Mutating an antibody against a clostridial RNA-binding protein

A glutamate on a helix near the end of the target, an RNA-binding protein from Clostridia, meets every heavy-chain binding loop of the starting antibody. Beside it lie hydrophobic side chains and short stretches of strand. All structures and binding changes here are computer predictions, not laboratory measurements.

Target: MLQRGAVIRSLAGRDKGRLLAVMRAEGRTVTVCDGSERPLNRPKSKNIRHVEPAGVSLPESELAVDRALKRALRRIDAELNGNT

Starting antibody Fv: VH: QVQLQESGPGLVKPSETLSLTCTVSGGSSKFRSYRWGWIRQPPGKGLEWIGSINRAGKTKYNPSLKSRVTISVDTSKNQFSLKMNSMTAADTAVYYCARLRLILSDSPSGSISFYSDYWGQGTLVTVSS VL: QSALTQPPSVSGAPGQRVAISCTGSSANSLAGNDVHWYQQLPRTAPKLLIYGNNKRASGVPDRFSGSQSGTSASLVITGLQPEDEADYFCQSYDDSVKRSVFGTGTKVTVL

A model of the two together, with the target as the first chain:
């Protein structure tokens, strides 16, 4: 069950492979931002079938401004997908 | 539901190398977006973190064990493995594999923390002549 | 120091409250770091109980709660049940040793 702050990876479309944070969930749709291509003032709606949970949650402080969100997602990506 | 299962020999001779494999099953994205770890527990004692690995092969190790531990991953087989050299009687323990989830602290420093949300059932490894 | 400090044992009668402390190797070694808690029933693998200081894992009853004050963390069990008899371990990053460590473990006995 995806909730605000959950980190997901897009499975389809322009964002495929990118990490984003859930801002809200409504039925089978999640609204997501990444602080860059999907800034907080222009979120994207995605069907839950097109996202994959990343197994991590962000606190509210990391969801507050674009720069913080972008930095948090970059740090998470390094831990989960980065190479030596 | 994600399931983890350890496999490998239950008996290892002193000075030999332990080799264990964890097979991950269930779930839609078994290796993406997680780290995968090894933890051990000597009989009647506490838990000791050994190390972890991500799907790209980036490892983190317990510094006290680092010189003799290697963790590897094979994403095509949904497996990750532990090798531990120079085994002694002190290494007799139940060895667990686990899936690690990340959380960022709600502090200003934003430190990263990992916790083990799914564990294998464990496999006893005895080091004996 | 390779472990967080917990009391070796605590006990209580059914229905009572018990608390388990978890402290790092120095007074400030837990400050700013999340604490996680695991329950280990006899001869079984540990199971996640609390993560991020105070968040219950799926299926964990609300009689289990966690907190962190910067210098120590606490797991509280209210309404103690016979099935709560188990070992409990905390886990956190310890700033003194610069790595994640488990606590020494606490055996909860239900009288």
């Amino acid at each position: 069950m995806l909730q605000r702050g959950a980190v997901i990876r897009s499975l389809a479309g322009r964002d495929k492979g990118r990490l984003l944070a859930v801002m809200r969930a409504e039925g089978r749709t999640v609204t997501v931002c990444d602080g860059s291509e999907r800034p907080l003032n222009r979120p994207k709606s995605k069907n839950i079938r097109h996202v994959e949970p990343a197994g991590v949650s962000l606190p509210e402080s990391e969801l507050a401004v674009d720069r913080a969100l972008k930095r948090a997602l970059r740090r998470i990506d390094a831990e989960l997908n980065g190479n030596t | 539901q994600v399931q983890l299962q350890e496999s490998g020999p239950g008996l290892v001779k002193p000075s030999e190398t332990l080799s264990l494999t964890c097979t991950v099953s269930g779930g839609s994205s078994k290796f993406r977006s997680y780290r995968w770890g090894w933890i051990r527990q000597p009989p009647g004692k506490g838990l000791e973190w050994i190390g972890s690995i991500n799907r790209a092969g980036k490892t983190k190790y317990n510094p006290s064990l680092k010189s003799r531990v290697t963790i590897s991953v094979d994403t095509s087989k949904n497996q990750f493995s532990l090798k531990m050299n120079s085994m002694t009687a002190a290494d007799t323990a139940v060895y667990y594999c686990a899936r690690l989830r990340l959380i960022l602290s709600d502090s200003p420093s934003g430190s990263i923390s990992f916790y083990s949300d799914y564990w294998g059932q464990g496999t006893l490894v005895t080091v004996s002549s | 120091q390779s472990a967080l400090t917990q009391p070796p044992s605590v006990s209580g009668a059914p229905g009572q409250r018990v608390a388990i402390s978890c402290t790092g190797s120095s007074a400030n070694s837990l400050a700013g770091n999340d604490v996680h808690w695991y329950q280990q029933l006899p001869r079984t693998a540990p199971k996640l109980l609390i993560y991020g200081n105070n968040k219950r894992a799926s299926g964990v009853p609300d009689r289990f709660s966690g907190s962190q004050s910067g210098t120590s963390a606490s797991l509280v069990i209210t309404g103690l049940q016979p099935e709560d008899e188990a070992d409990y371990f905390c886990q956190s990053y310890d700033d003194s040793v610069k790595r994640s460590v488990f606590g020494t473990g606490t055996k909860v006995t239900v009288l």

Numbering runs sequentially along each chain. The starting antibody serves as the current lead until a design improves on it.

The first design mutates heavy Y to E at position 34 and G to P at position 110, and its predicted binding underperforms the current lead. Heavy Y34 only brushes target G55 and L80, whereas the glutamate sits near target E52, where like charges may repel. The proline keeps the backbone hydrogen bond to target R75, though its rigidity could also carry a cost.

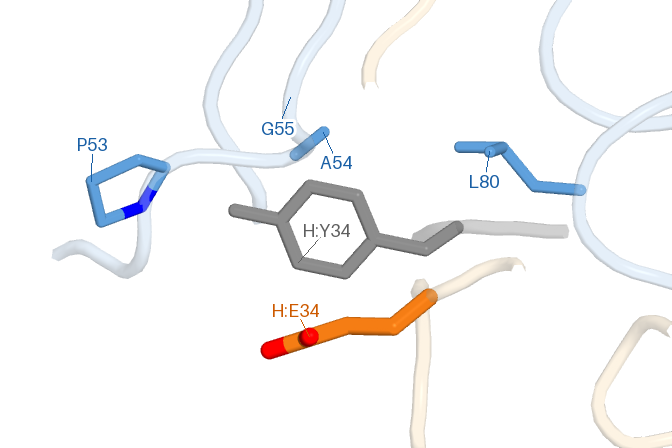
Heavy Y to E at position 34, with the old side chain gray, the new one orange, and target P53, A54, G55 and L80 blue. Each close-up shows one of several predicted models, with close polar atoms joined by dashes; some don't hold up in repeat predictions, and the text doesn't count them.

For heavy R to T at position 32 and K to Y at position 60, the model expects binding to hold. Threonine replaces a salt bridge to target E52 with a hydrogen bond and removes a positive charge beside target R9. Tyrosine gives up the salt bridge to target E79, but light K98 forms one. These trades may cancel, and the lead stays.

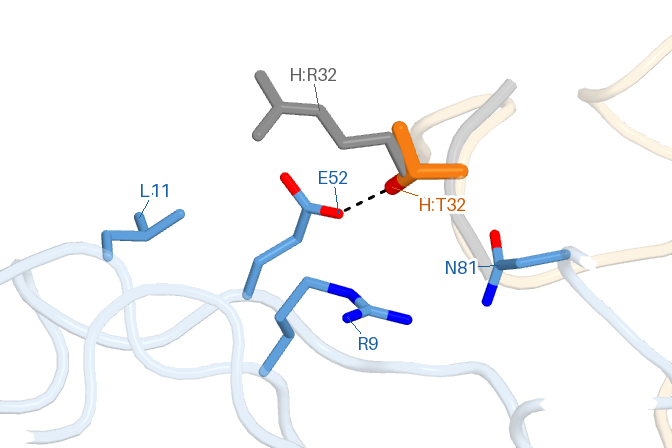
Heavy R to T at position 32, with target R9, L11, E52 and N81.

Mutating heavy R to Y at position 35 and I to V at position 112 weakens predicted binding. Tyrosine still bonds to the backbone of target E79, but the shorter valine hardly reaches target R75. Heavy N54 also loses its contacts with target L80 and G82, so the cost may be spread across loops.

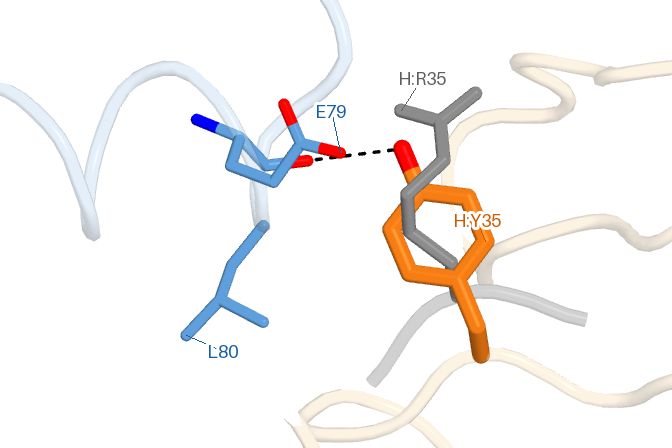
Heavy R to Y at position 35, with target E79 and L80.

The variant with heavy S to T at position 29 and R to S at position 55 is predicted to underperform the lead. Position 29 has no lasting contact before or after. Serine at 55 loses the arginine's hydrogen bond to target N81, and the salt bridge from heavy R32 to target E52 also goes, plausibly loosening the interface.

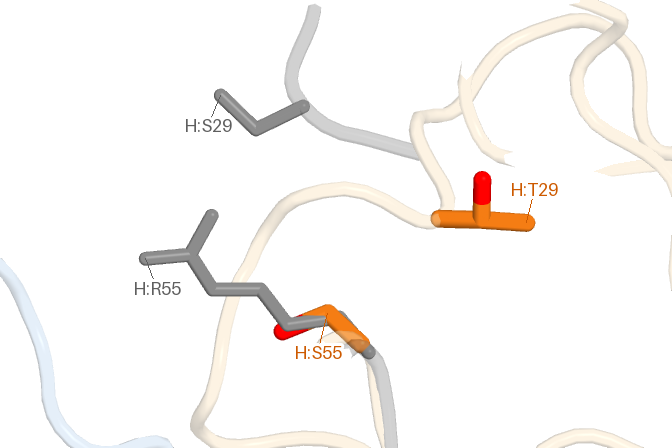
Heavy S to T at position 29 and R to S at position 55, with the old binder overlaid on the new pose and no target residue near enough to draw.

For heavy Y to I at position 34 and I to K at position 112, the model expects binding to fall sharply. It finds no reliable placement for the antibody, so new contacts cannot be read. Heavy I112 rests against target R75 in the lead, and a lysine there may be repelled.

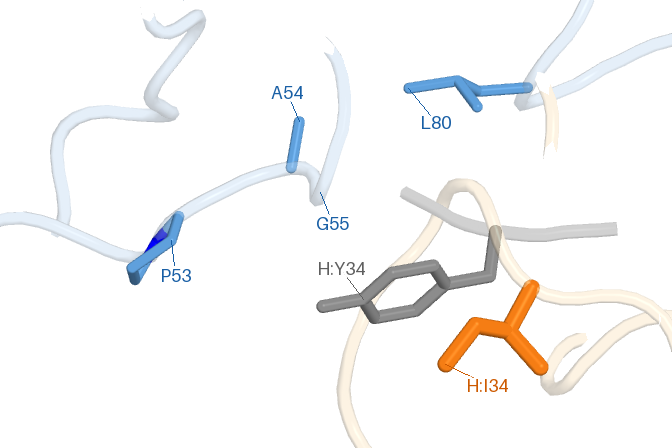
Heavy Y to I at position 34, with target P53, A54, G55 and L80.

The predicted consequence of heavy R to N at position 35 and G to D at position 110 is much weaker binding. In the lead, heavy R35 bonds to the backbone of target E79, and the backbone of heavy G110 bonds to target R75. An aspartate near that arginine might seem attractive, but the new complex is too uncertain to interpret.

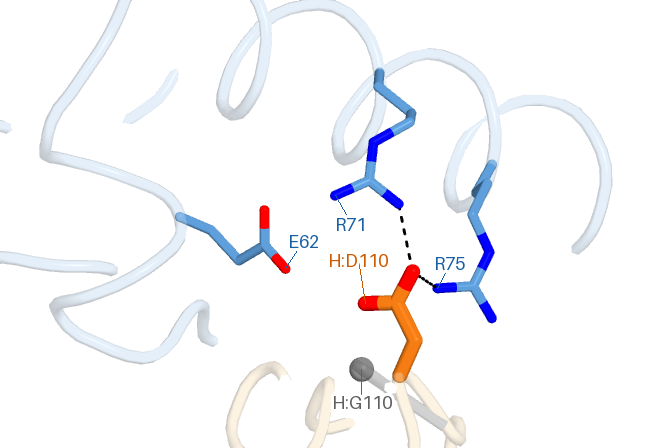
Heavy G to D at position 110, with target E62, R71 and R75.

With heavy R to Q at position 35 and G to S at position 110, predicted binding parallels the lead, which stays. Glutamine loses the bond to target E79, while serine preserves the one to target R75. Heavy L102 and L104 gain backbone bonds with target S57, which may compensate.

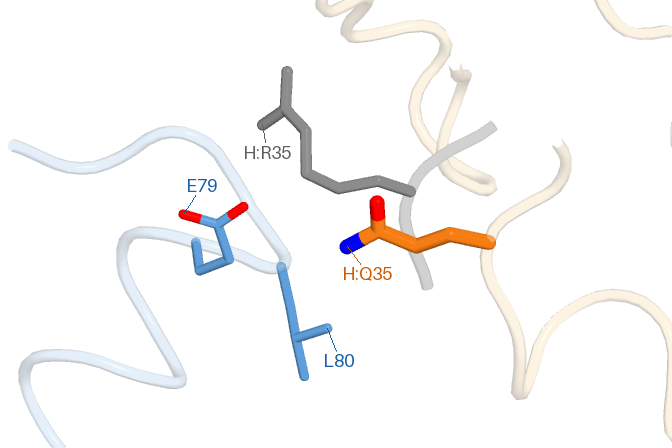
Heavy R to Q at position 35, with target E79 and L80.

For heavy N to T at position 54 and I to L at position 103, the model expects binding to hold. Threonine bonds to the backbone of target L80 instead of E79 and G82, suggesting that another small polar residue can serve here. Leucine settles against target S57, which isoleucine only grazes. Neither mutation is kept.

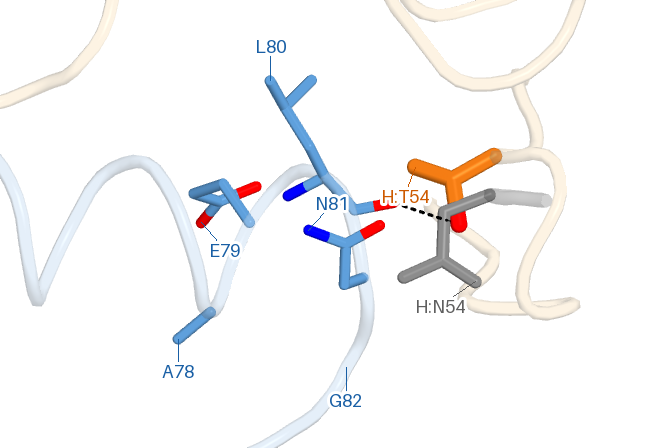
Heavy N to T at position 54, with target A78 through G82.

Changing heavy S to I at position 33 and R to A at position 101 weakens predicted binding. Position 33 shifts its contact from target A54 to L80. Alanine loses the arginine's hydrogen bond and packing with target G55, which the new hydrophobic contact apparently does not offset.

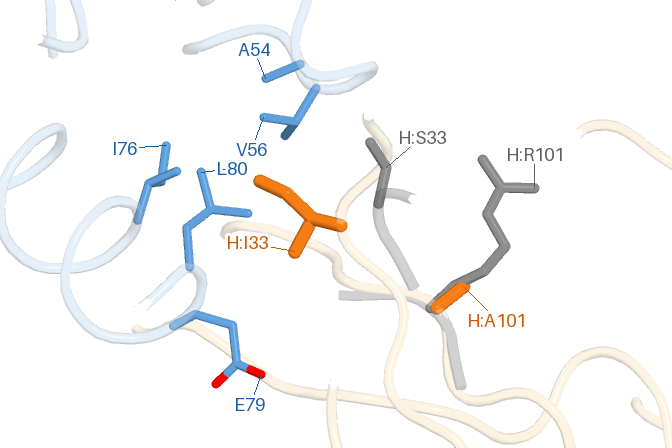
Heavy S to I at position 33 and R to A at position 101, with the old binder overlaid on the new pose near target A54, V56 and L80.

The variant with heavy L to S at position 102 and D to K at position 106 is predicted to fall far short of the lead. Its placement is unreliable. In the lead, heavy L102 lies against target V56 and I76, while heavy D106 touches target P59 and bonds to S61. Serine would probably cover that hydrophobic patch poorly, though the charge reversal may matter too.

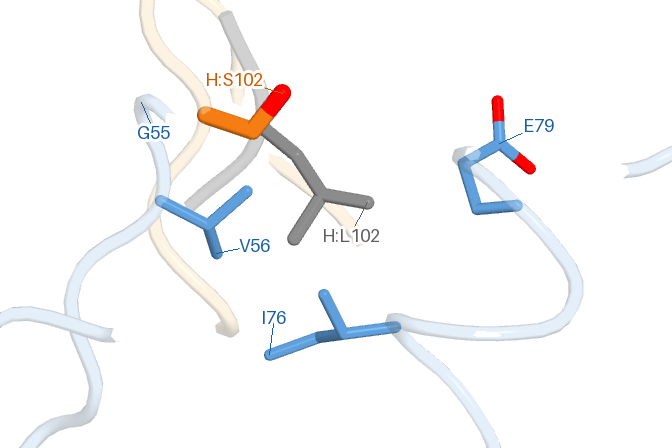
Heavy L to S at position 102, with target G55, V56, I76 and E79.

For heavy S to I at position 33 and I to P at position 112, the model expects a steep fall in binding. The original residues touch target A54 and R75 respectively, and no dependable complex shows what replaces those contacts. Proline may distort the CDR-H3 loop, but its effect is not isolated.

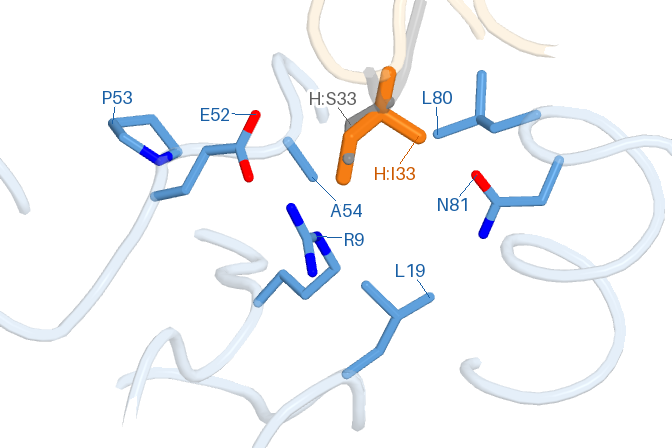
Heavy S to I at position 33, with target residues including E52, P53, A54 and L80.

The predicted consequence of heavy L to F at position 102 and G to L at position 110 is weaker binding. The new arrangement is uncertain. Phenylalanine may be too bulky where leucine meets target V56 and I76, or the loop beside target R75 may need a small residue at 110.

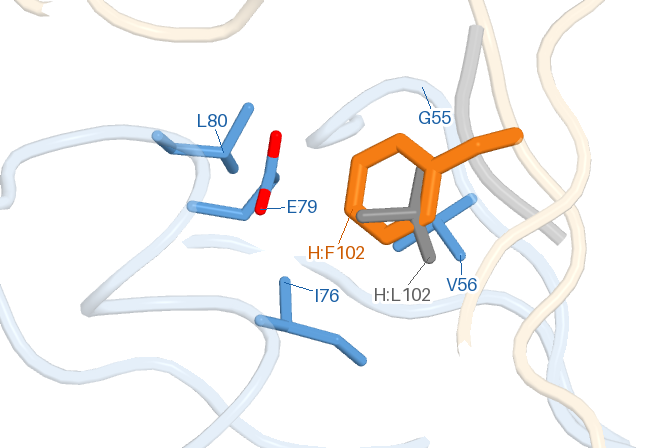
Heavy L to F at position 102, with target residues including V56, I76 and L80.

With heavy R to G at position 55 and S to Q at position 109, predicted binding trails the lead by a wide margin. No trustworthy complex emerges. Heavy S109 has no stable contact to lose, whereas glycine removes the side chain that bonds to target N81 and may loosen CDR-H2.

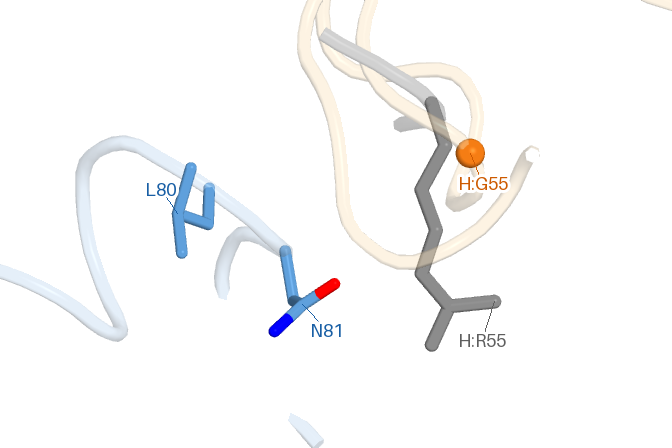
Heavy R to G at position 55, with target L80 and N81.

For heavy R to N at position 101 and L to V at position 102, the model expects binding to rise. Asparagine still touches target G55 but loses the arginine's hydrogen bond. Valine gives up packing against target V56 and I76, while its backbone pairs with those of target G55 and S57. Heavy Y34 and L104 add backbone bonds to target A54 and S57 respectively. This extended, sheet-like pairing may explain the gain, since bonds to S57 also appear in earlier designs that do not improve. Both mutations carry forward as the current lead.

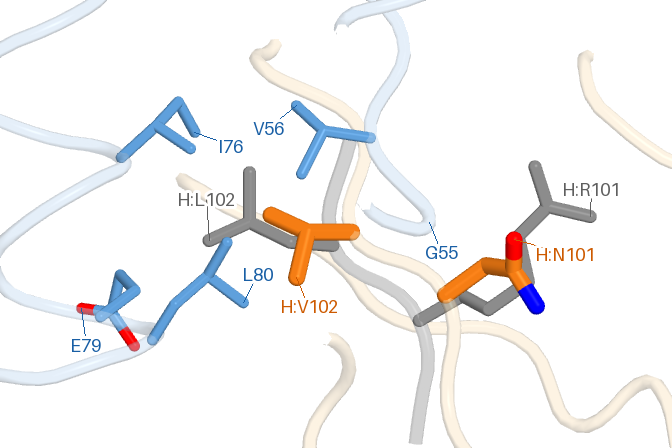
Heavy R to N at position 101 and L to V at position 102, with target residues including G55, V56 and I76.

Mutating heavy S to R at position 105 and S to D at position 111 preserves predicted binding. Arginine loses the serine's faint contact with target P59, and aspartate, like the serine before it, only skims target R75. Neither charge finds a salt bridge, and the lead is unchanged.

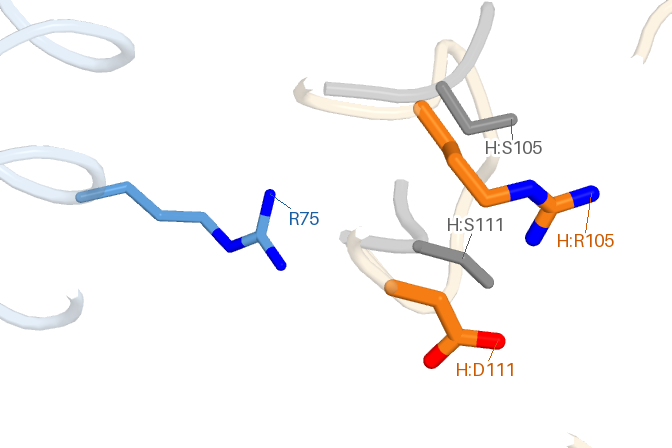
Heavy S to R at position 105 and S to D at position 111, with target R75.

The variant with heavy V to L at position 102 and S to F at position 111 is predicted to far outperform the lead. The restored leucine regains contact with target V56 while keeping the backbone pairing, and heavy S33 gains a bond to the backbone of target P53. Phenylalanine makes no lasting contact where serine brushes target R75. Combining packing with pairing is a plausible cause, though heavy F111 could help by shaping the loop. This design becomes the current lead.

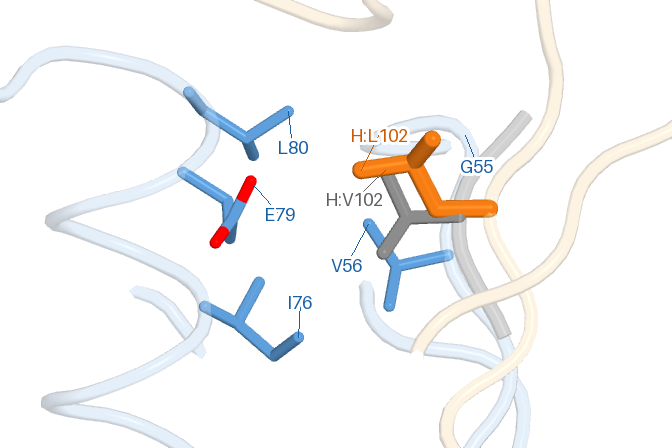
Heavy V to L at position 102, with target residues including G55, V56 and I76.

For heavy R to I at position 32 and N to F at position 54, the model expects binding to drop sharply. Isoleucine loses the contacts with target R9 and E52. Phenylalanine still touches target L80 but cannot make the asparagine's hydrogen bonds to the target backbone at E79 and G82. The antibody shifts, and heavy S33 and Y34 lose their bonds to target P53 and A54.

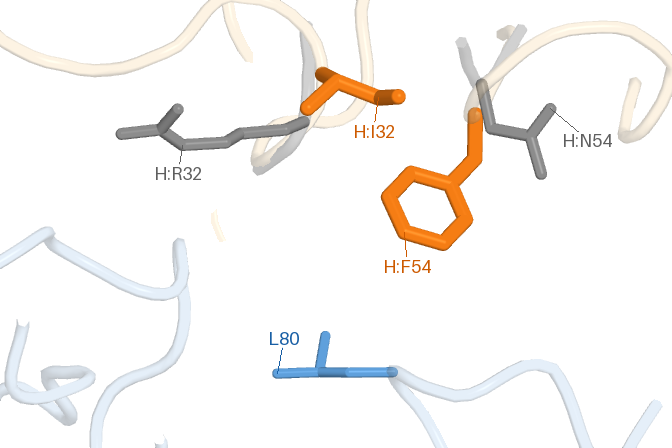
Heavy R to I at position 32 and N to F at position 54, with the old binder overlaid on the new pose near target L80.

The best design overall carries heavy R to N at position 101 and S to F at position 111, with position 102 back at leucine. Its predicted binding is far better than the starting antibody's, and its interface is modelled with confidence.

Final antibody Fv: VH: QVQLQESGPGLVKPSETLSLTCTVSGGSSKFRSYRWGWIRQPPGKGLEWIGSINRAGKTKYNPSLKSRVTISVDTSKNQFSLKMNSMTAADTAVYYCARLNLILSDSPSGFISFYSDYWGQGTLVTVSS VL: QSALTQPPSVSGAPGQRVAISCTGSSANSLAGNDVHWYQQLPRTAPKLLIYGNNKRASGVPDRFSGSQSGTSASLVITGLQPEDEADYFCQSYDDSVKRSVFGTGTKVTVL

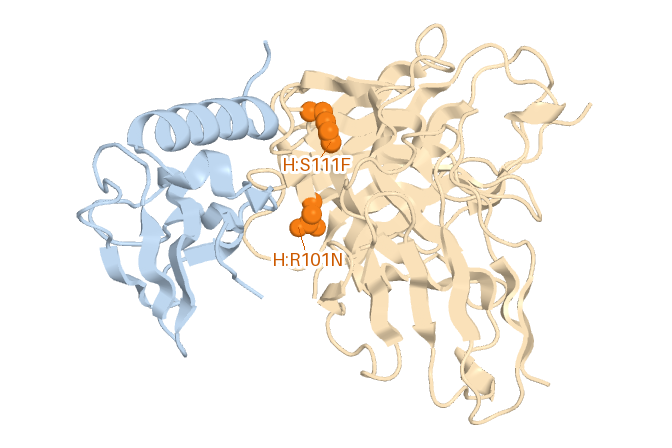
The final complex, with the target pale blue, the binder pale orange, and side chains that differ from the start as orange spheres.

The predictions favor a binder that pairs its backbone with target A54, G55 and S57, here through heavy Y34, L102 and L104. They favor leucine at heavy 102 against target V56, alongside asparagine at 101 and phenylalanine at 111. The best design also keeps hydrophobic heavy L104 against target L58 and P59, and heavy I112 against target R75 and E79.

Polar side chains surround this core. Heavy 32 appears to need a hydrogen-bonding partner for target E52, heavy 54 a small polar residue for the backbone around target L80, and heavy 55 a long side chain to reach target N81. Heavy R35 and K60 form salt bridges with target E79, although each is replaced in a design whose predicted binding holds.

The predictions disfavor designs that put a like charge beside target E52 or R75, make heavy 32 and 54 hydrophobic, shorten heavy 55, place serine or phenylalanine at heavy 102, or introduce proline at heavy 110 or 112. Because the mutations come in pairs, each single-position preference remains an inference.